The binder covered a patch on a ferredoxin from Cellvibrionales made of an acidic helical stretch, a cysteine-rich loop and the C-terminal tail.

Target sequence: MKIHVYDRDGEKHTVEGAVGDLLMTPLRAADLVDGTCGGSCSCATCHVYMDEKTFAQLPEQNEEESEVIEFMEKVEATSRLACQVKLTEALDGMTVTVAQEEGF

Starting minibinder, 66 residues: GLYYKYKYAAQFSNEDERNIHMFAFDRLSRKRPGLSPRAIAEKAVRVARIGGRDPAFLRRFRAAQQ

Predicted structure:
Amino acid sequence: MKIHVYDRDGEKHTVEGAVGDLLMTPLRAADLVDGTCGGSCSCATCHVYMDEKTFAQLPEQNEEESEVIEFMEKVEATSRLACQVKLTEALDGMTVTVAQEEGF
Amino acid sequence: GLYYKYKYAAQFSNEDERNIHMFAFDRLSRKRPGLSPRAIAEKAVRVARIGGRDPAFLRRFRAAQQ
């Protein structure tokens, strides 16, 4: 399936994802997010903004994702952590934007 | 509010977790001014536990504290 990605410099990429994988997987393989993320989603390096159509289809955030997002500074209405987004056929052709790195 | 900040930080024997809690408390207090200091501290504890289990979070947090 195809995923359109705007990187942190605003450049557009199209990457291939496998249905059933996490969104983080193809983004990391393309070096669009930090490859050192442990997959627990607490590091916020996989923070993305979803397009609104896609966002409306996603399951609700679990408590850990919600706690991390609430803590972060660069949150938008469609913020998700890419490690919590499972790729489905319905999401083919979606557009995501990689958020700027969270500051400490 | 500082009572809950330091009281809840004291439950961590790990210095990184204590520092994450202290940082998270200050940030969440600013972001959520309508929450009680106790509610803020409870949220900050969860952030410290989640971040303290993640090597990538710890690496980035430690780098920012230098």

All structures and binding outcomes described here were computed rather than measured. Swaps were always in the binder, and the residues they touched belong to the target. Each candidate was made from, and compared with, the best design so far.

## Candidate 1: Lys31Gln + Arg60Asn

Lys31, in helix 2, hydrogen-bonded to the backbone of Glu70 and Met72. Arg60, in helix 4, paired with Glu101, lay against Thr45 and Phe104, and bonded to the Cys43 and Glu102 backbone. Predicted binding was far weaker, with no reliable pose. Removing two positive charges facing an acidic surface was a plausible cause.

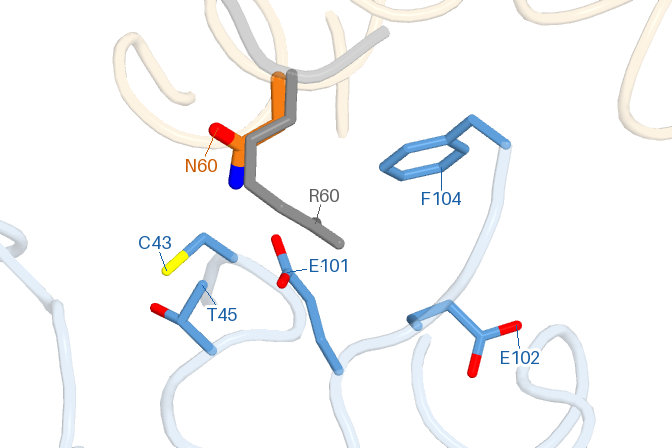
Arg60Asn near target Cys43, Thr45, Glu101, Glu102 and Phe104, with the old side chain gray, the new one orange and the target's residues blue. In every panel, a dashed line is a polar contact in that particular model; a bond that most other predictions lack is treated as absent in the text.

## Candidate 2: Gly51Leu + Arg60Lys

Gly51, in helix 3, only grazed Ser42, while Arg60 reached Glu101 and its neighbours. The pair was expected to enhance affinity and was carried forward. Leu51 packed against Val68 and Phe71, probably covering hydrophobic surface that glycine could not. Lys60 gave up the backbone bonds but kept the Glu101 salt bridge.

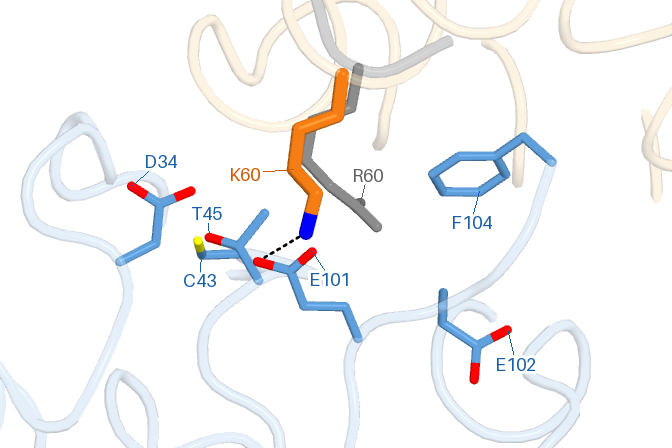
Arg60Lys among target Asp34, Thr45, Glu101 and Phe104.

## Candidate 3: Val47Leu + Phe57Trp

Val47, in helix 3, touched Glu67 and Phe71, and Phe57, in helix 4, touched Phe104. Predicted binding was stronger, making this the best design so far. Leu47 added Val68 to its contacts, and Trp57 added Ala44 and Thr45. Both larger side chains may have filled spare room.

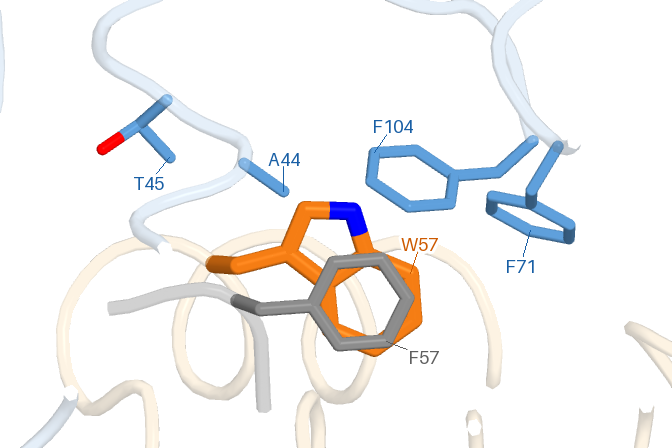
Phe57Trp beside target Ala44, Thr45, Phe71 and Phe104.

## Candidate 4: Arg30Asn + Leu47Val

Arg30, in helix 2, formed a salt bridge with Glu73, and Leu47 covered Glu67, Val68 and Phe71. These swaps were expected to hurt binding and were dropped. Asn30 made no lasting contact and Val47 reached only Phe71, so either lost charge or thinner packing could have been responsible.

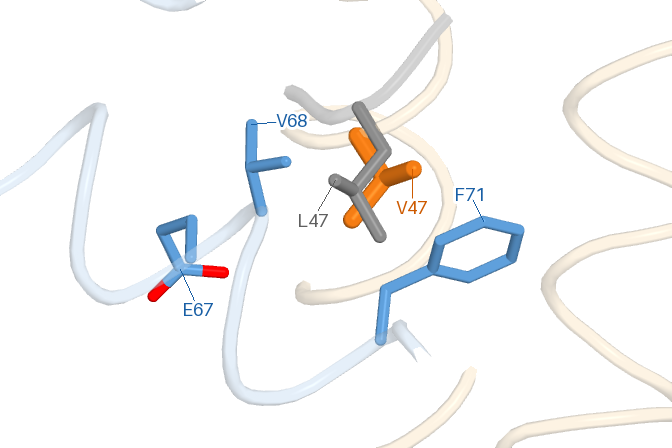
Leu47Val facing target Glu67, Val68 and Phe71.

## Candidate 5: Ala24Gly + Leu47Tyr

Ala24, in helix 2, rested on Phe71, which Leu47 contacted along with Glu67 and Val68. The expected reduction in affinity was large. Gly24 hardly reached Phe71, Tyr47 kept only that contact, and the binder's Leu51 lost it. Tyrosine may have been too bulky, and glycine may have loosened its helix.

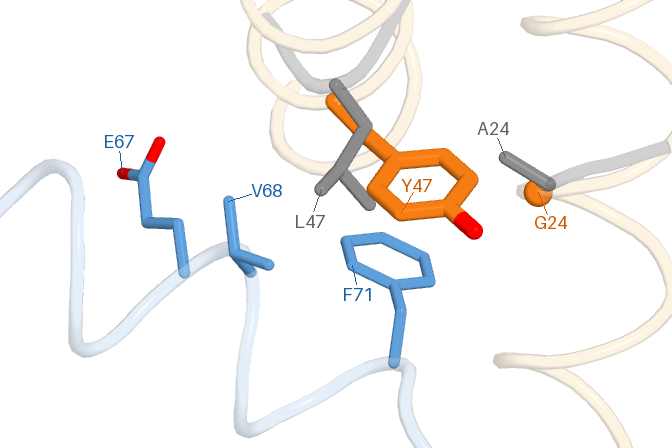
Leu47Tyr and Ala24Gly around target Glu67, Val68 and Phe71.

## Candidate 6: Ser13Lys + Arg53Lys

Neither Ser13, in a loop, nor Arg53, in helix 3, had a stable target contact in this design. Predicted binding was essentially unchanged, and the swaps were not kept. Lys13 stayed clear of the target and Lys53 just brushed Cys41, so the extra charge apparently found no partner.

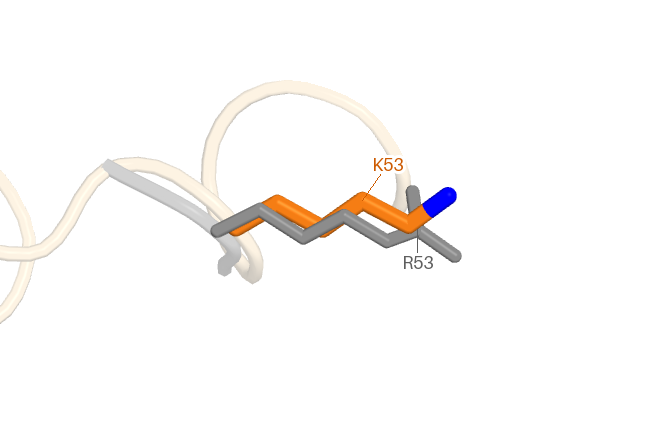
Arg53Lys, with no target residue near enough to draw.

## Candidate 7: Arg32Met + Phe61His

Arg32, in a loop, paired with Glu70, and Phe61, in helix 4, packed against Phe104. Much weaker binding was predicted. Met32 lay against Glu70 and Phe71 but could form no salt bridge, while His61 traded packing for a bond to the Phe104 backbone. Neither new contact seemed to repay the losses.

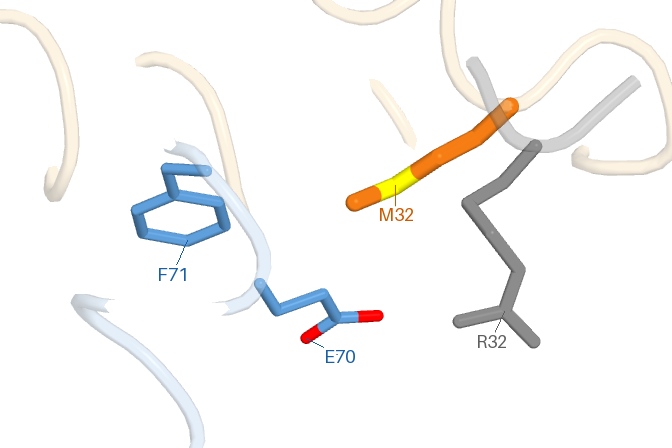
Arg32Met next to target Glu70 and Phe71.

## Candidate 8: Arg59Lys + Phe61Lys

In helix 4, Arg59 had no regular partner and Phe61 sat against Phe104. The combination was expected to hurt binding badly. Lys59 also lacked a partner, while Lys61 touched Phe104 and bonded to its backbone. Together with the histidine result, this suggested that position 61 preferred a hydrophobic ring.

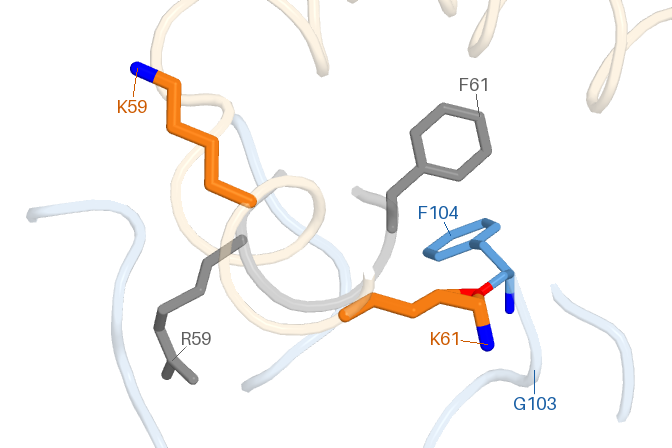
Phe61Lys and Arg59Lys with target Gly103 and Phe104, the old binder laid onto the new pose.

## Candidate 9: Arg30Phe + Arg59Ser

Arg30 paired with Glu73, whereas Arg59 had no lasting contact. Expected affinity stayed about level, and the best design so far stood. Neither new residue engaged the target. The Arg30 salt bridge therefore looked dispensable, pointing to Leu47Val as the likelier problem in candidate 4.

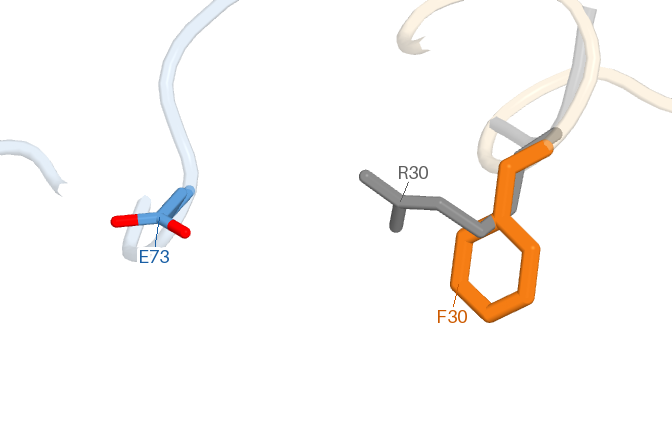
Arg30Phe near target Glu73.

## Candidate 10: His21Tyr + Gly52Pro

His21, in helix 2, and Gly52, in helix 3, both lacked steady target contacts. Binding was predicted to be stronger, and both swaps were adopted. Neither new residue engaged the target, but the binder's Leu51 regained Val68, and its Asp54 gained Cys43 packing and a Thr45 backbone bond. Proline may have stiffened the approach to Asp54, though no candidate separated the two swaps.

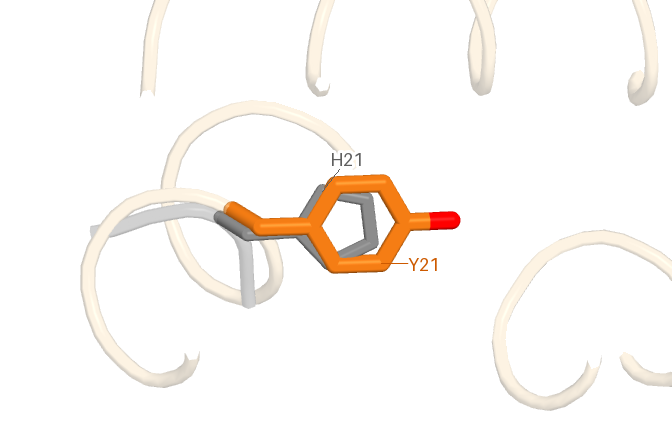
His21Tyr, with no target residue within drawing range.

## Candidate 11: Arg27Tyr + Arg53Val

Arg27, in helix 2, paired with Glu73 and Glu102, packed on Phe71 and bonded to the Gly103 backbone. Arg53 now touched Cys41 and paired with Glu64. Expected affinity fell sharply, and no dependable complex emerged. Losing three salt bridges at once was the likely reason.

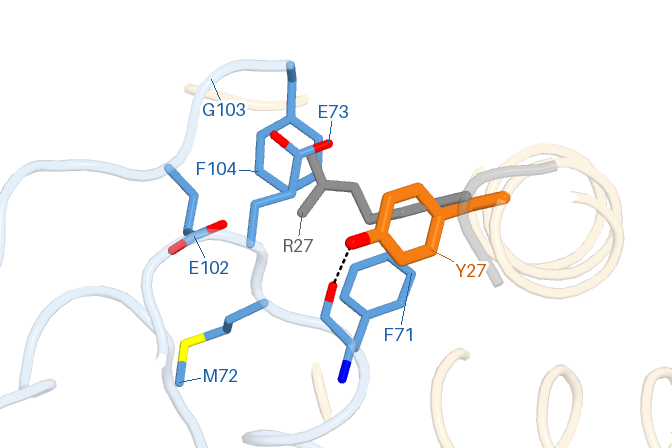
Arg27Tyr among target Phe71, Glu73, Glu102 and Gly103.

## Candidate 12: Lys43Asn + Leu51Trp

In helix 3, Lys43 bridged Glu67 and Glu70, and Leu51 covered Val68 and Phe71. Predicted binding was far weaker, and the binder could not be placed with confidence. Asparagine removed the charge, and tryptophan may have overfilled the space suited to leucine.

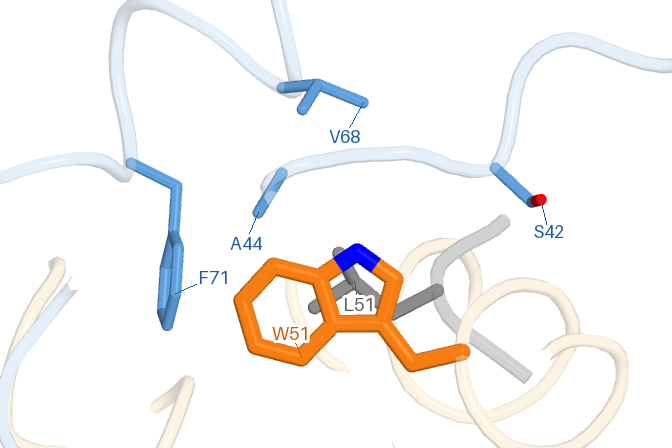
Leu51Trp beside target Ser42, Ala44, Val68 and Phe71.

## Candidate 13: Lys31Ser + Leu47Tyr

Lys31 lay along Phe71 and bonded to the Met72 backbone, while Leu47 met Glu67, Val68 and Phe71. These swaps were expected to reduce affinity greatly. Ser31 made no stable contact. Tyr47 bonded to the Glu67 backbone but missed Val68, and the binder's Lys43 lost its Glu67 salt bridge, as in candidate 5. The repetition suggested that tyrosine disturbed its neighbours.

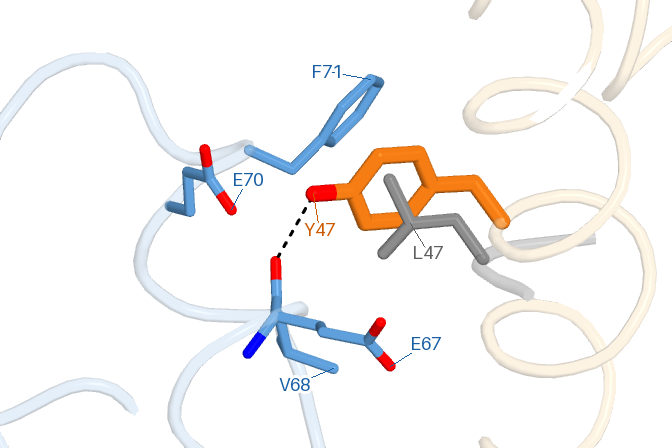
Leu47Tyr against target Glu67, Val68, Glu70 and Phe71.

## Candidate 14: Arg27Lys + Ala56Leu

Arg27 linked Phe71, Glu73, Glu102 and Gly103. Ala56, in helix 4, touched Asp34 and Thr45 and made a backbone bond to Thr36. Predicted binding weakened. Lys27 kept the Glu102 salt bridge but lost the one to Glu73 and the Gly103 bond, and Leu56 retained only Asp34. Arginine's forked tip probably served more partners, and leucine may have crowded the target's loop.

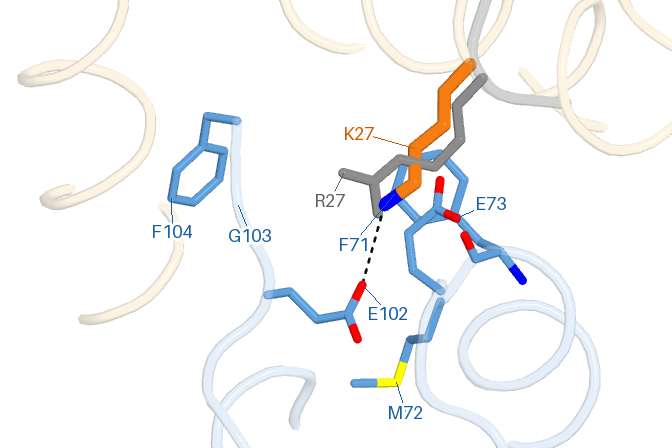
Arg27Lys with target Phe71, Glu73, Glu102 and Gly103.

## Candidate 15: Ala24Leu + Lys31Glu

Ala24 and Lys31 both touched Phe71, and Lys31 also bonded to the Met72 backbone. The pair was expected to hurt binding severely. Leu24 still met Phe71, but Glu31 sat close to the like-charged Glu73, and the binder's Arg30 and Arg32 lost their salt bridges. Repulsion was a likely cause, possibly compounded by bulk at position 24.

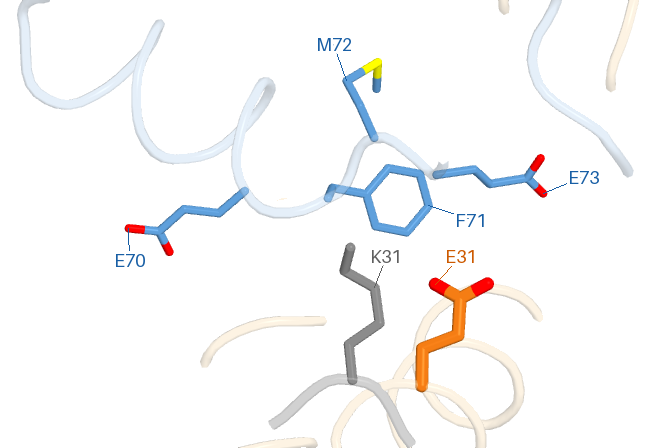
Lys31Glu near target Glu70, Phe71, Met72 and Glu73.

## Candidate 16: Trp57Phe + Lys60Arg

Trp57 touched Ala44, Thr45, Phe71 and Phe104, while Lys60 paired with Asp34 and Glu101 and lay against Phe104. Predicted binding barely moved, and the swaps were not retained. Phe57 kept Ala44 and Phe104, and Arg60 kept Glu101 and Phe104 while bonding to the Glu102 backbone. Since restoring both starting residues mattered little, the leucines probably supplied most of the gains in candidates 2 and 3.

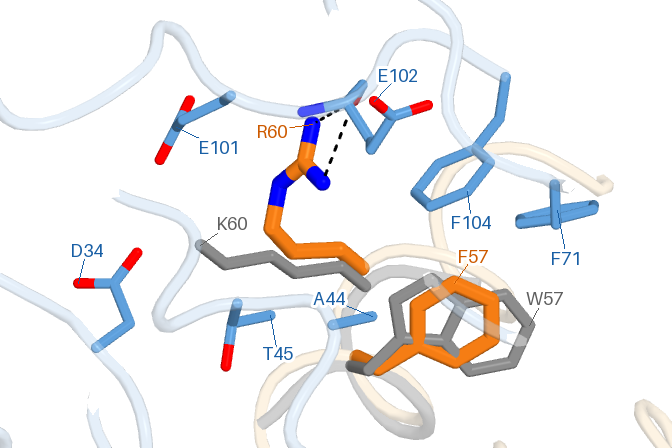
Trp57Phe and Lys60Arg amid target Asp34, Ala44, Thr45, Glu101, Glu102 and Phe104.

## Candidate 17: Arg27Tyr + Trp57Tyr

Arg27 held Glu73, Glu102 and Gly103, Trp57 covered Ala44, Thr45 and Phe104, and both touched Phe71. A large loss of affinity was predicted, with no trustworthy pose. Both candidates carrying Tyr27 ended this way, which implicated the missing arginine without clearing Tyr57.

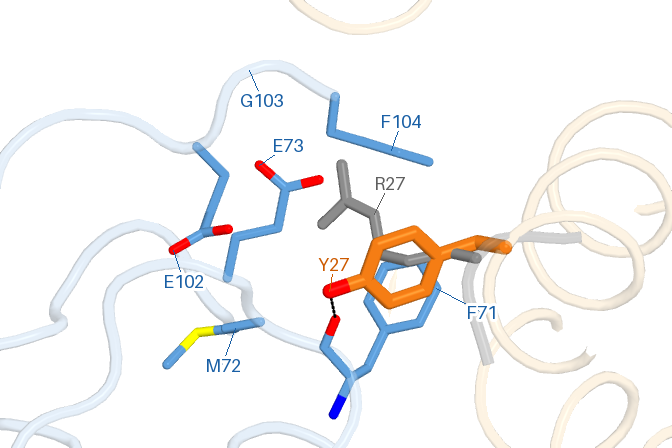
Arg27Tyr facing target Phe71, Glu73, Glu102 and Phe104.

## Candidate 18: Asp54Phe + Trp57Met

Asp54, in a loop, touched Cys43 and hydrogen-bonded to the Ala44 and Thr45 backbone and the Thr45 side chain. Trp57 spanned Ala44, Thr45, Phe71 and Phe104. Predicted binding was much weaker. Phe54 touched only Ser42, and Met57 kept Ala44 and Phe104. Phe57 had been tolerated with those same contacts, so the lost aspartate bonds seemed the greater cost.

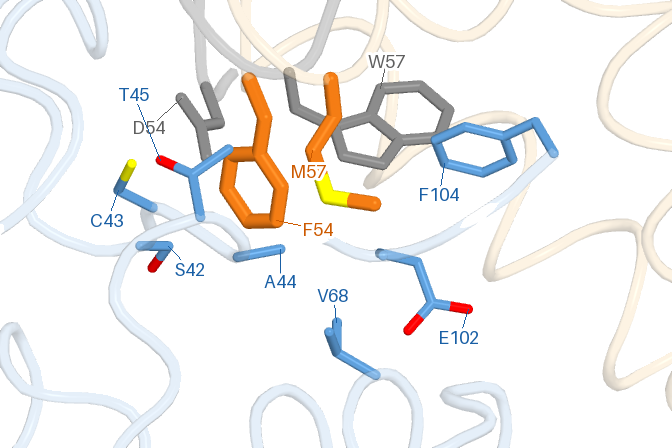
Asp54Phe and Trp57Met near target Ser42, Cys43, Ala44, Thr45 and Phe104.

## Candidate 19: Phe23Trp + Leu51Val

Phe23, in helix 2, touched Phe71 and Phe104, and Leu51 touched Val68 and Phe71. The swaps were expected to reduce affinity steeply. Trp23 kept both partners, but Val51 merely skimmed Ser42, as glycine once had. Valine was probably too short, although tryptophan's bulk may have contributed.

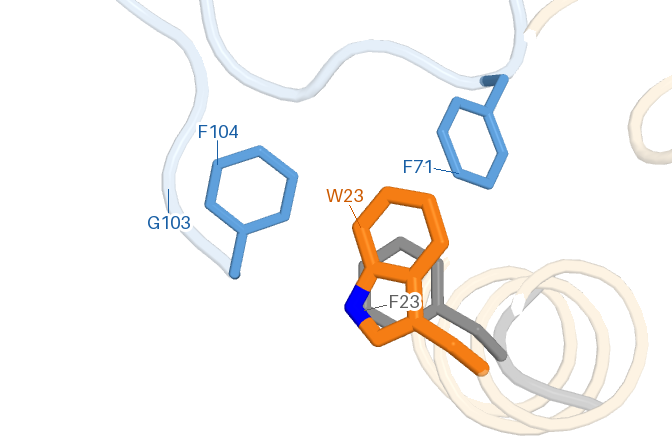
Phe23Trp beside target Phe71, Gly103 and Phe104.

## The final design

Candidate 10 was the best overall, carrying His21Tyr + Val47Leu + Gly51Leu + Gly52Pro + Phe57Trp + Arg60Lys. Its interface was modelled with confidence, and its predicted binding was far stronger than the starting design's.

Final sequence: GLYYKYKYAAQFSNEDERNIYMFAFDRLSRKRPGLSPRAIAEKAVRLARILPRDPAWLRKFRAAQQ

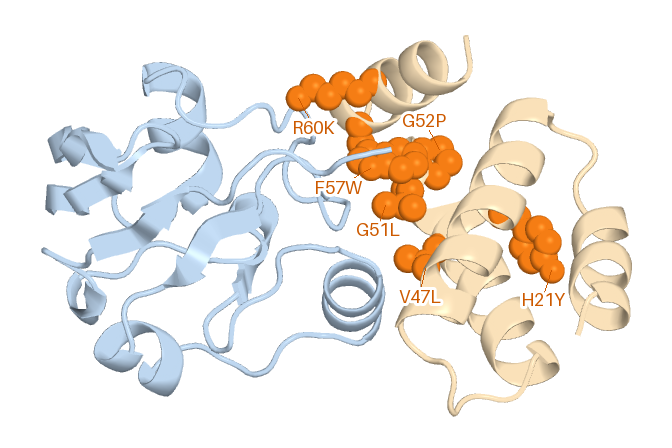
The whole final complex, with the target pale blue, the binder pale orange and side chains that differ from the start as orange spheres.

## What this target wants

Because swaps came in pairs, preferences at single positions remained inferences. The predictions favored a hydrophobic centre over the target's Val68, Phe71 and Phe104. In the binder, that meant leucines at 47 and 51, alanine at 24, phenylalanines at 23 and 61, and tryptophan or phenylalanine at 57.

Around this centre, they favored positive binder residues facing the target's acidic groups: Arg27 for Glu73 and Glu102, Lys31 beside the Met72 backbone, Arg32 for Glu70, Lys43 for Glu67 and Glu70, and lysine or arginine at 60 for Glu101. Against the target's cysteine-rich loop, they favored the hydrogen bonds of Asp54 and the small size of Ala56. Tyr21 and Pro52 were expected to help as a pair, apparently indirectly, while binder positions 13, 30 and 59 looked tolerant.

The predictions argued against shorter or bulkier residues at binder positions 47 and 51, polar residues at 61, a negative charge at 31, and giving up Arg27 or Asp54.